The target is the PTS system glucoside-specific EIICBA component from Clostridium.

Target sequence: MSCENNIVVKSPMDGKVIDISEVRDEVFAKKLVGDGVAVKIKTGEIVSPVNGTVKLILQNKHGIGIETIEGIDILLHINTENFQDNIKHFHPVVKEGDSVKIGDDIMKIDEKILEKEELVACVVVSNMSMVKGIEKSIDGDVSKEDTIFKIVI

Starting minibinder sequence: SPVTKRDAERIAKKQGVKKVKRIGFKNGDDKVYVLIILSDVTPEEFEEAKERAKKVKKELERLVKERGLNKKVELFLMSHRGDLVRIQ

The two are predicted to dock like this:
């Protein structure tokens, strides 16, 4: 039975979807931040996974928080083993306060780092108390137009 | 009885951790995982929170021992801006 009030979350990049529990970072894998999926990144054009307002750009530029009109907080967090070396390759193209729609450019990652390192984007609902649950679509390869999970409210 | 998210919340409050936005919690097989997420903090406030979080970890470890659990405590602290540290 599907819920009438689902929010669709789209993949922010071309890549491969894995469950959040499979990422190496325990903070994300144990769902301490929230629940969602991760995408092994194939391309450096990063787009918004939801319609909403940019509320947060992390200080090292490796993550963007977007709030939907329903008040659901989506965090996109790029996980890398070498943040000190890799921060210069992350280029947000939006600022806090911007309105975004699914598919709008929000970040660019220098392609040369994708050739050298496996990067993983965690896409999580960070305020899980606001939702009844999520329905994950873990089908392997995805493009920017593919649904990766739905939020049930 | 197991350690709960409510225990972690109570202990963080008792130890005076300020500006707590949310606590993430997971009771694993070998470990109790706790993430304290702060709201807007200055660098100085973050350093103070780190010191208080050490006391939170110690009290959680005592609680685990008192309840006869064979688990380690993993405590993390995160600022609103994404600063993340593991508490030793």
């Amino acid at each position: 039975m599907s819920c009438e009030n689902n929010i669709v979350v789209k993949s922010p990049m071309d890549g491969k979807v894995i469950d959040i529990s499979e990422v190496r970072d325990e903070v994300f894998a144990k769902k301490l931040v929230g629940d969602g999926v991760a995408v092994k990144i194939k391309t450096g054009e990063i787009v918004s996974p939801v319609n909403g307002t940019v509320k947060l750009i992390l200080q090292n530029k490796h993550g963007i928080g977007i709030e939907t009109i329903e008040g659901i907080d989506i965090l996109l967090h790029i996980n890398t083993e070498n943040f000190q070396d890799n921060i210069k390759h992350f280029h947000p193209v939006v600022k806090e306060g911007d309105s975004v729609k699914i598919g709008d450019d929000i970040m660019k990652i220098d392609e040369k780092i994708l050739e050298k390192e496996e990067l993983v984007a965690c896409v999580v609902v960070s305020n899980m108390s606001m939702v009844k649950g999520i329905e994950k679509s873990i089908d392997g390869d995805v493009s920017k137009e593919d649904t990766i999970f739905k939020i049930v409210i | 009885s197991p350690v709960t998210k409510r225990d972690a919340e109570r202990i963080a409050k008792k130890q005076g951790v300020k500006k707590v936005k949310r606590i993430g919690f997971k009771n694993g097989d070998d470990k109790v995982y706790v993430l304290i997420i702060l709201s807007d903090v200055t660098p100085e406030e973050f350093e103070e929170a780190k010191e208080r979080a050490k006391k939170v970890k110690k009290e959680l470890e005592r609680l685990v021992k008192e309840r006869g659990l064979n688990k380690k405590v993993e405590l993390f602290l995160m600022s609103h801006r994404g600063d993340l540290v593991r508490i030793q």

All structures and effects on binding are computed predictions, untested by experiment.

Do the binder mutations R22N and F76Y strengthen its hold on the target? No, predicted binding gets far weaker. Binder R22 hydrogen-bonds to the backbone of target L32, V33 and S126, whereas the shorter asparagine only grazes S126, a likely cause. Y76 keeps phenylalanine's contacts with target V27 and L32. Target E26 also loses its salt bridge to binder K31 and now lies near the like-charged binder E74.

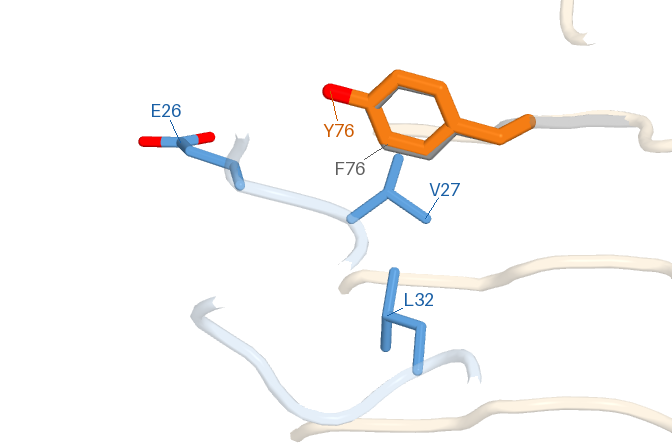
F76Y beside target E26, V27 and L32, with the old side chain gray, the new one orange and target residues blue. Dashes in these pictures mark polar contacts in a single prediction; the text goes by what most predictions agree on, which may be fewer bonds.

What do F76Y and H80Y do to binding? They are predicted to enhance it, and both are kept. The tyrosines preserve the old contacts, Y76 with target V27 and L32 and Y80 with target L56, so the gain has no obvious source. F76Y and the loss of binder K31's salt bridge both recur here, pointing to R22N as the previous candidate's problem.

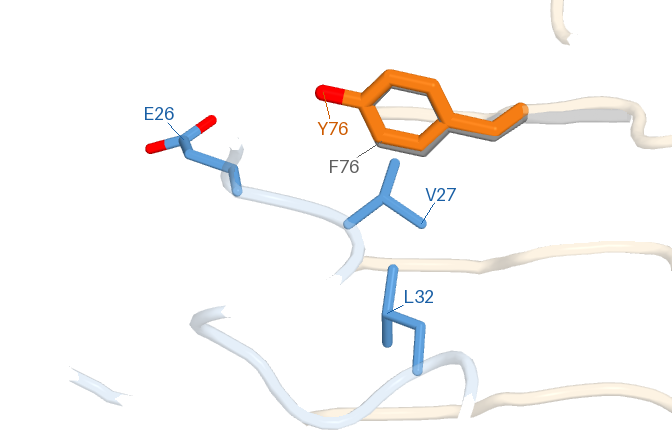
F76Y with target E26, V27 and L32.

Could L35Y and R81K weaken the interaction? Yes, they likely weaken it greatly. In the best design so far, strand residue L35 rests against target L32 and V33, while loop residue R81 touches target L56, hydrogen-bonds backbone to backbone with Q59 and forms a salt bridge with E96. The candidate cannot be placed reliably, so its contacts are unknown; tyrosine may be too bulky, or lysine a poor substitute for arginine.

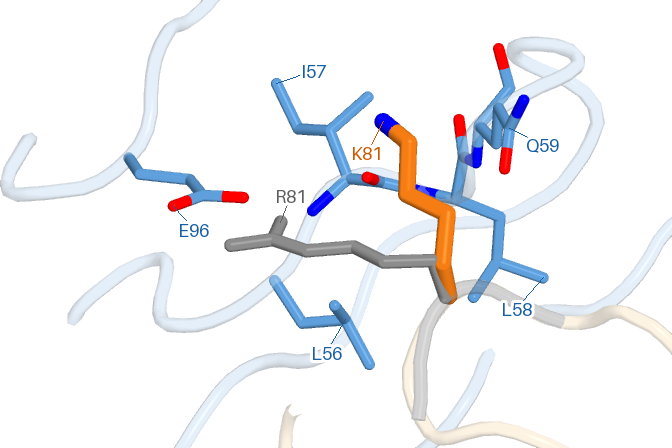
R81K laid onto the earlier design's pose, near target L56, Q59 and E96.

Would you expect Y33W and R81A to loosen the binder's hold? Yes, the modeled hold loosens sharply, and no dependable binding arrangement emerges. Binder Y33, on the second strand, lies against target K30 and L32. Tryptophan enlarges that ring, while alanine at 81 cannot pair with target E96. Either could contribute.

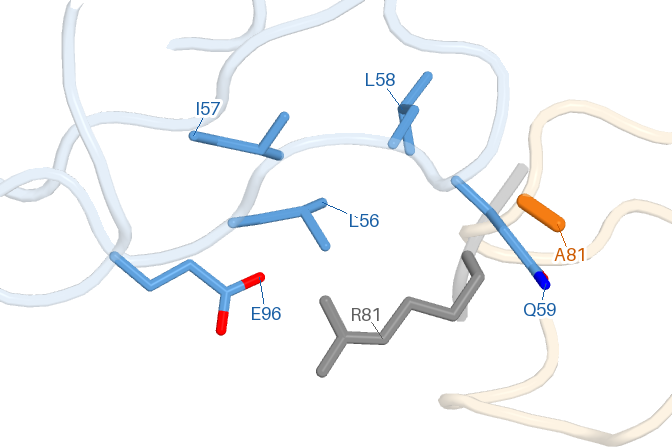
R81A near target L56, Q59 and E96.

Do P2K and Y33I give better affinity than the best design so far? No, predicted affinity is much poorer, and the binder's placement is uncertain. Loop residue P2 has no steady target contact, so suspicion falls on replacing the flat ring that covers target K30 and L32 with a branched side chain.

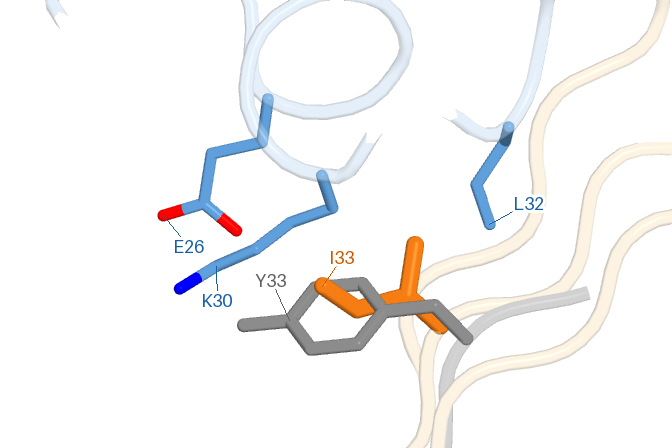
Y33I beside target E26, K30 and L32.

Could you say whether L35V and R81L are favorable for binding? They are predicted to be strongly unfavorable. There is no trustworthy complex to inspect, but valine may reach less of the hydrophobic patch at target L32 and V33, and leucine has no charge to offer target E96.

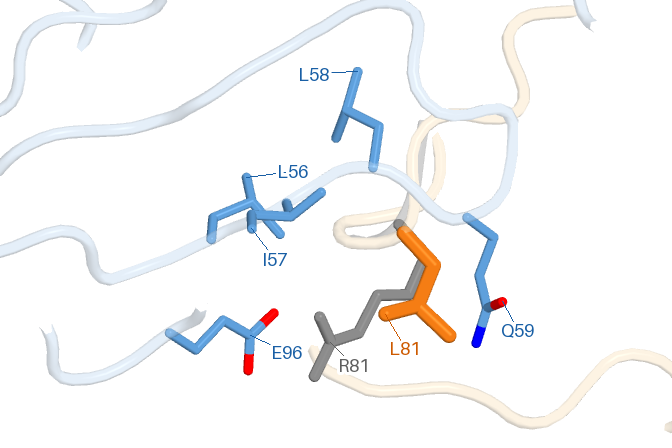
R81L near target L56, Q59 and E96.

Do P43K and D83V strengthen the binder's hold? Yes, they strengthen predicted binding, and both carry forward. On the fourth strand, D83 only brushes target Q59, whereas valine settles against it. Helix position 43 has no steady target contact before or after, so the uncharged valine's packing is the likelier explanation, though neither mutation is tested alone.

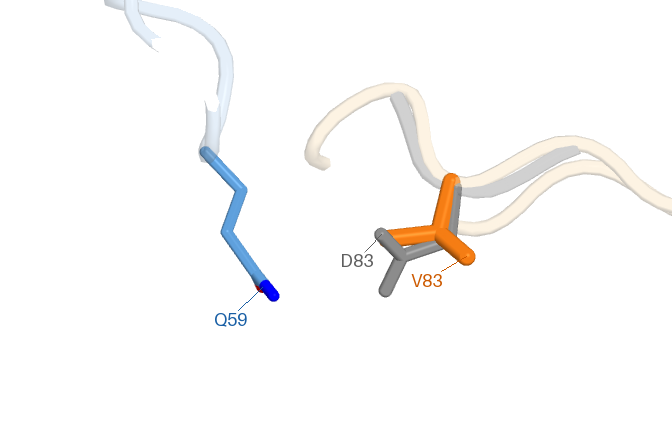
D83V beside target Q59.

What do Y33N and L35Y do to binding? They impair it severely in the prediction, leaving no reliable fit. These strand neighbors together cover target K30, L32 and V33. A small polar residue at 33 and a large ring at 35 plausibly spoil that shared surface.

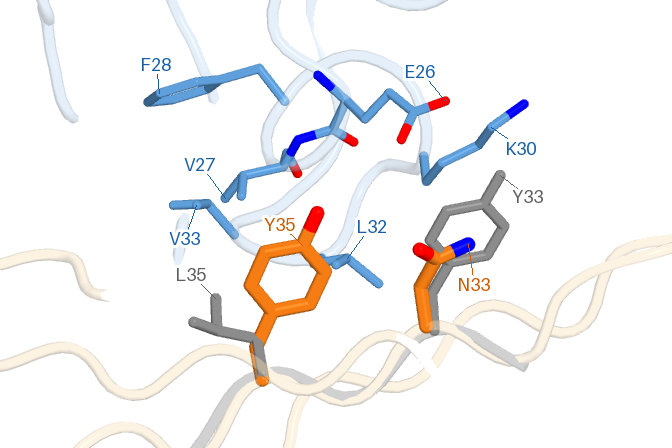
L35Y and Y33N laid onto the earlier design's pose, near target K30, L32 and V33.

Could T42S and L84R weaken the interaction? Unlikely; they are predicted to strengthen it, and both join the best design so far. Binder L84 touches target V27. Arginine's long side chain preserves that contact and adds a salt bridge to target D25, probably explaining the gain. Loop position 42 makes no steady target contact in either form.

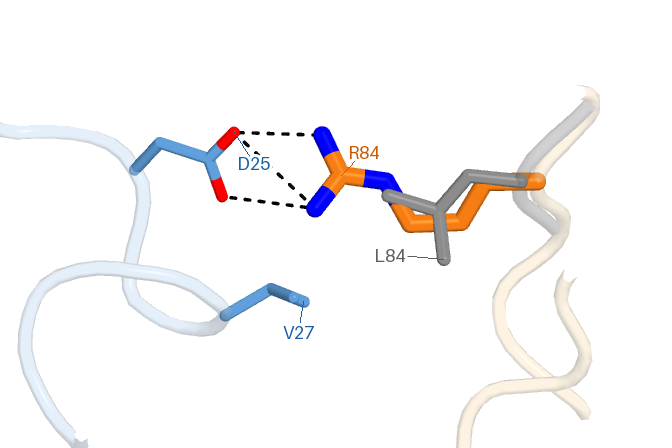
L84R with target D25 and V27.

Would you expect Y33W and R81V to loosen the hold? Yes, the computed hold loosens. W33 still covers target K30 and L32 and also touches E26. V81 keeps the backbone hydrogen bond and packing with target Q59, but loses arginine's contact with L56, hydrogen bond to the I57 backbone and salt bridge with E96. Binder V83 also loses its Q59 packing. These losses seem to outweigh anything tryptophan adds.

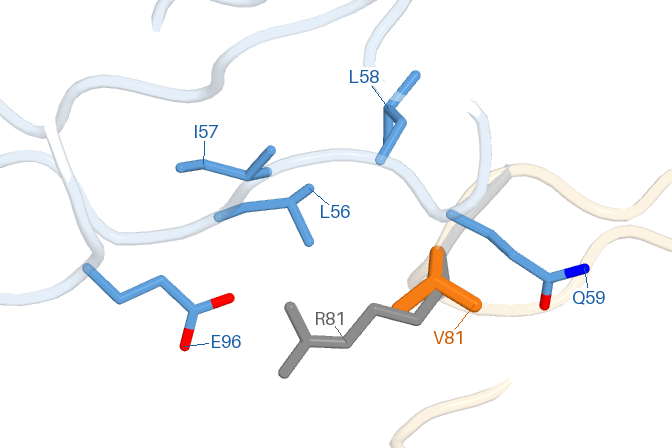
R81V among target L56, I57, Q59 and E96.

Do R22A and Y33Q give better affinity than the best design so far? No, expected affinity is far poorer, with no convincing bound position. Alanine cannot make R22's hydrogen bonds to the backbone of target V33 and S126, and glutamine lacks the ring that lies on target K30 and L32. Both losses may matter.

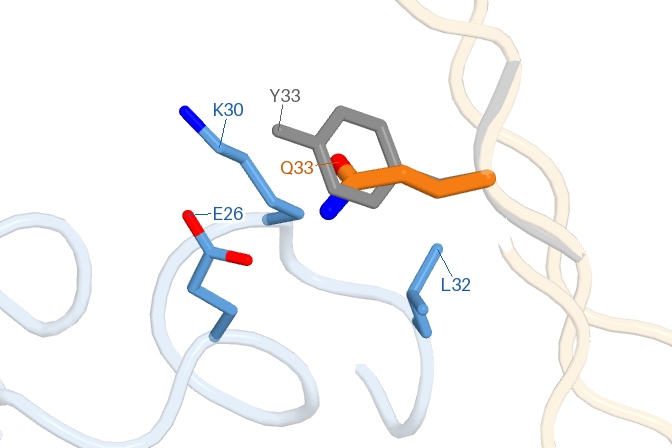
Y33Q laid onto the earlier design's pose, beside target E26, K30 and L32.

Are L35Y and E74R favorable changes for binding? No, they are predicted to be very unfavorable. On the third strand, R74 turns a like-charge encounter with target E26 into a salt bridge, and binder Y76 gains a hydrogen bond and packing there. Y35 adds target V27 to its contacts with L32 and V33, while binder V83 loses its packing with target Q59. These mostly attractive changes do not explain the large setback.

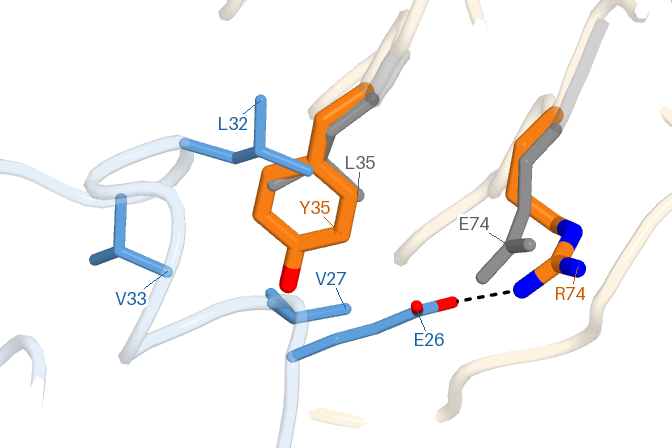
L35Y and E74R with target E26, V27, L32 and V33.

Do F25P and R81Y strengthen the binder's hold? No, modeled binding gets much weaker, and the complex is uncertain. Binder F25 only skims target L32, but proline could disrupt its strand. Tyrosine at 81 also cannot reproduce arginine's salt bridge to target E96.

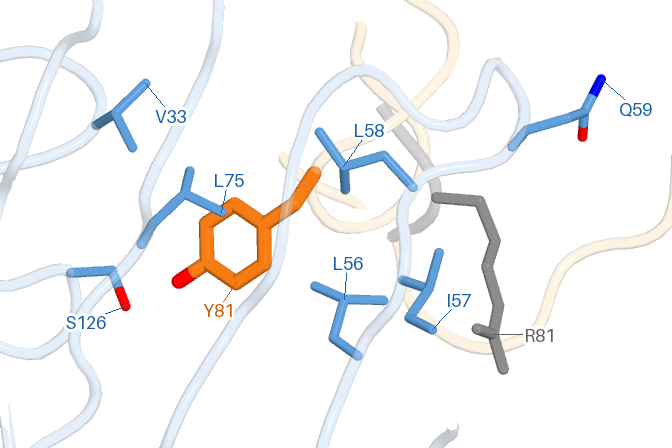
R81Y laid onto the earlier design's pose, near target L56, I57, L58 and Q59.

What do F25A and L35V do to binding? They are predicted to impair it greatly. Valine keeps target L32 but loses V33, suggesting that leucine's length matters. A25 skims target L32 as phenylalanine does, though losing the ring might affect the binder's fold. Binder E74 no longer sits close to target E26, which evidently does not compensate.

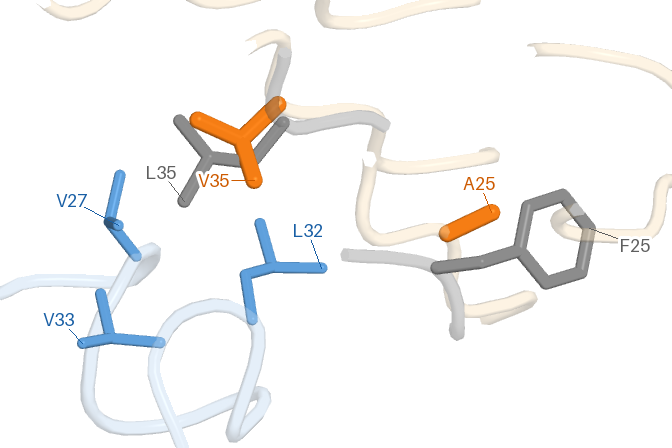
L35V and F25A beside target V27, L32 and V33.

Could K26W and Y33E weaken the interaction? Yes, a large loss is predicted, with no credible placement on the target. Binder K26 and Y33 both lean on target K30. Glutamate removes the ring and may be repelled by target E26, but its effect cannot be separated from that of the bulky tryptophan.

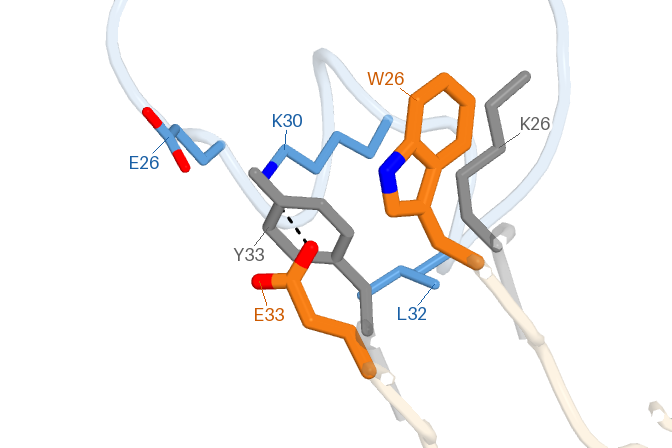
Y33E and K26W laid onto the earlier design's pose, near target E26, K30 and L32.

Would you expect R22Q and N27D to loosen the hold? No, the predicted hold is about unchanged, and the mutations are not kept. On the first strand, Q22 loses the hydrogen bond to the backbone of target V33 but retains the one to S126, which may be enough. Binder position 27 has no steady target contact either way.

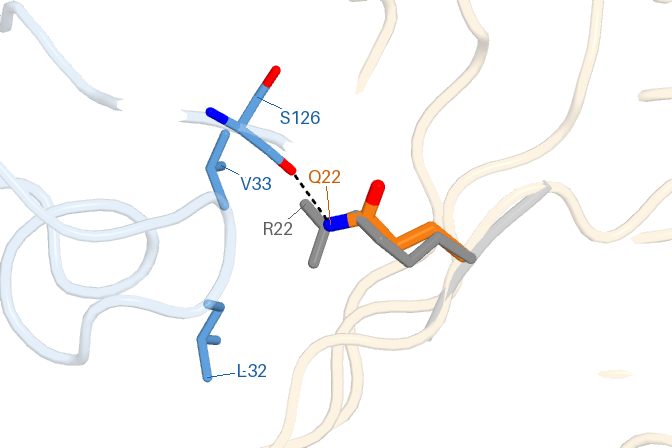
R22Q with target L32, V33 and S126.

The best design overall carries T42S, P43K, F76Y, H80Y, D83V and L84R. It has a confidently modeled interface and is predicted to bind far better than the starting design.

Final sequence: SPVTKRDAERIAKKQGVKKVKRIGFKNGDDKVYVLIILSDVSKEEFEEAKERAKKVKKELERLVKERGLNKKVELYLMSYRGVRVRIQ

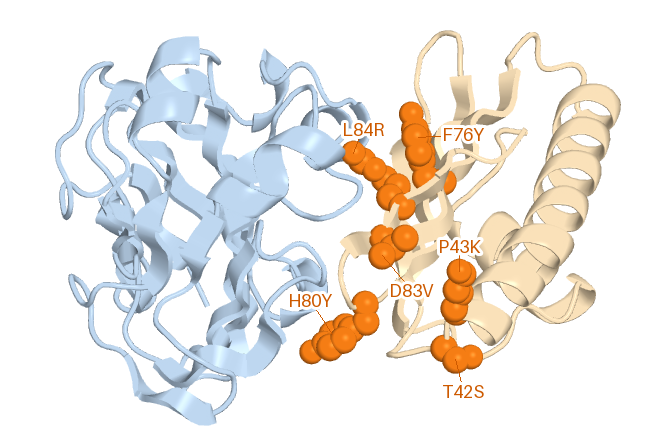
The final complex, with the target pale blue, the binder pale orange and side chains that differ from the start as orange spheres.

Against this target, the predictions favor binder strands that cover target V27, K30, L32 and V33 with tyrosine at 33, leucine at 35 and an aromatic ring at 76, flanked by binder K26. They favor arginine at 81 and 84, where it combines packing with salt bridges to target E96 and D25, respectively. Binder Y80 against target L56 and binder V83 against target Q59 extend the interface. Position 22 appears to need a hydrogen-bond donor long enough to reach the backbone of target S126, such as arginine or glutamine.

The predictions discourage replacing binder Y33, resizing L35, giving up R81 even for lysine, or shortening R22 to asparagine or alanine. Because the mutations come in pairs, each of these preferences is an inference, and extra contacts alone do not guarantee better predicted binding.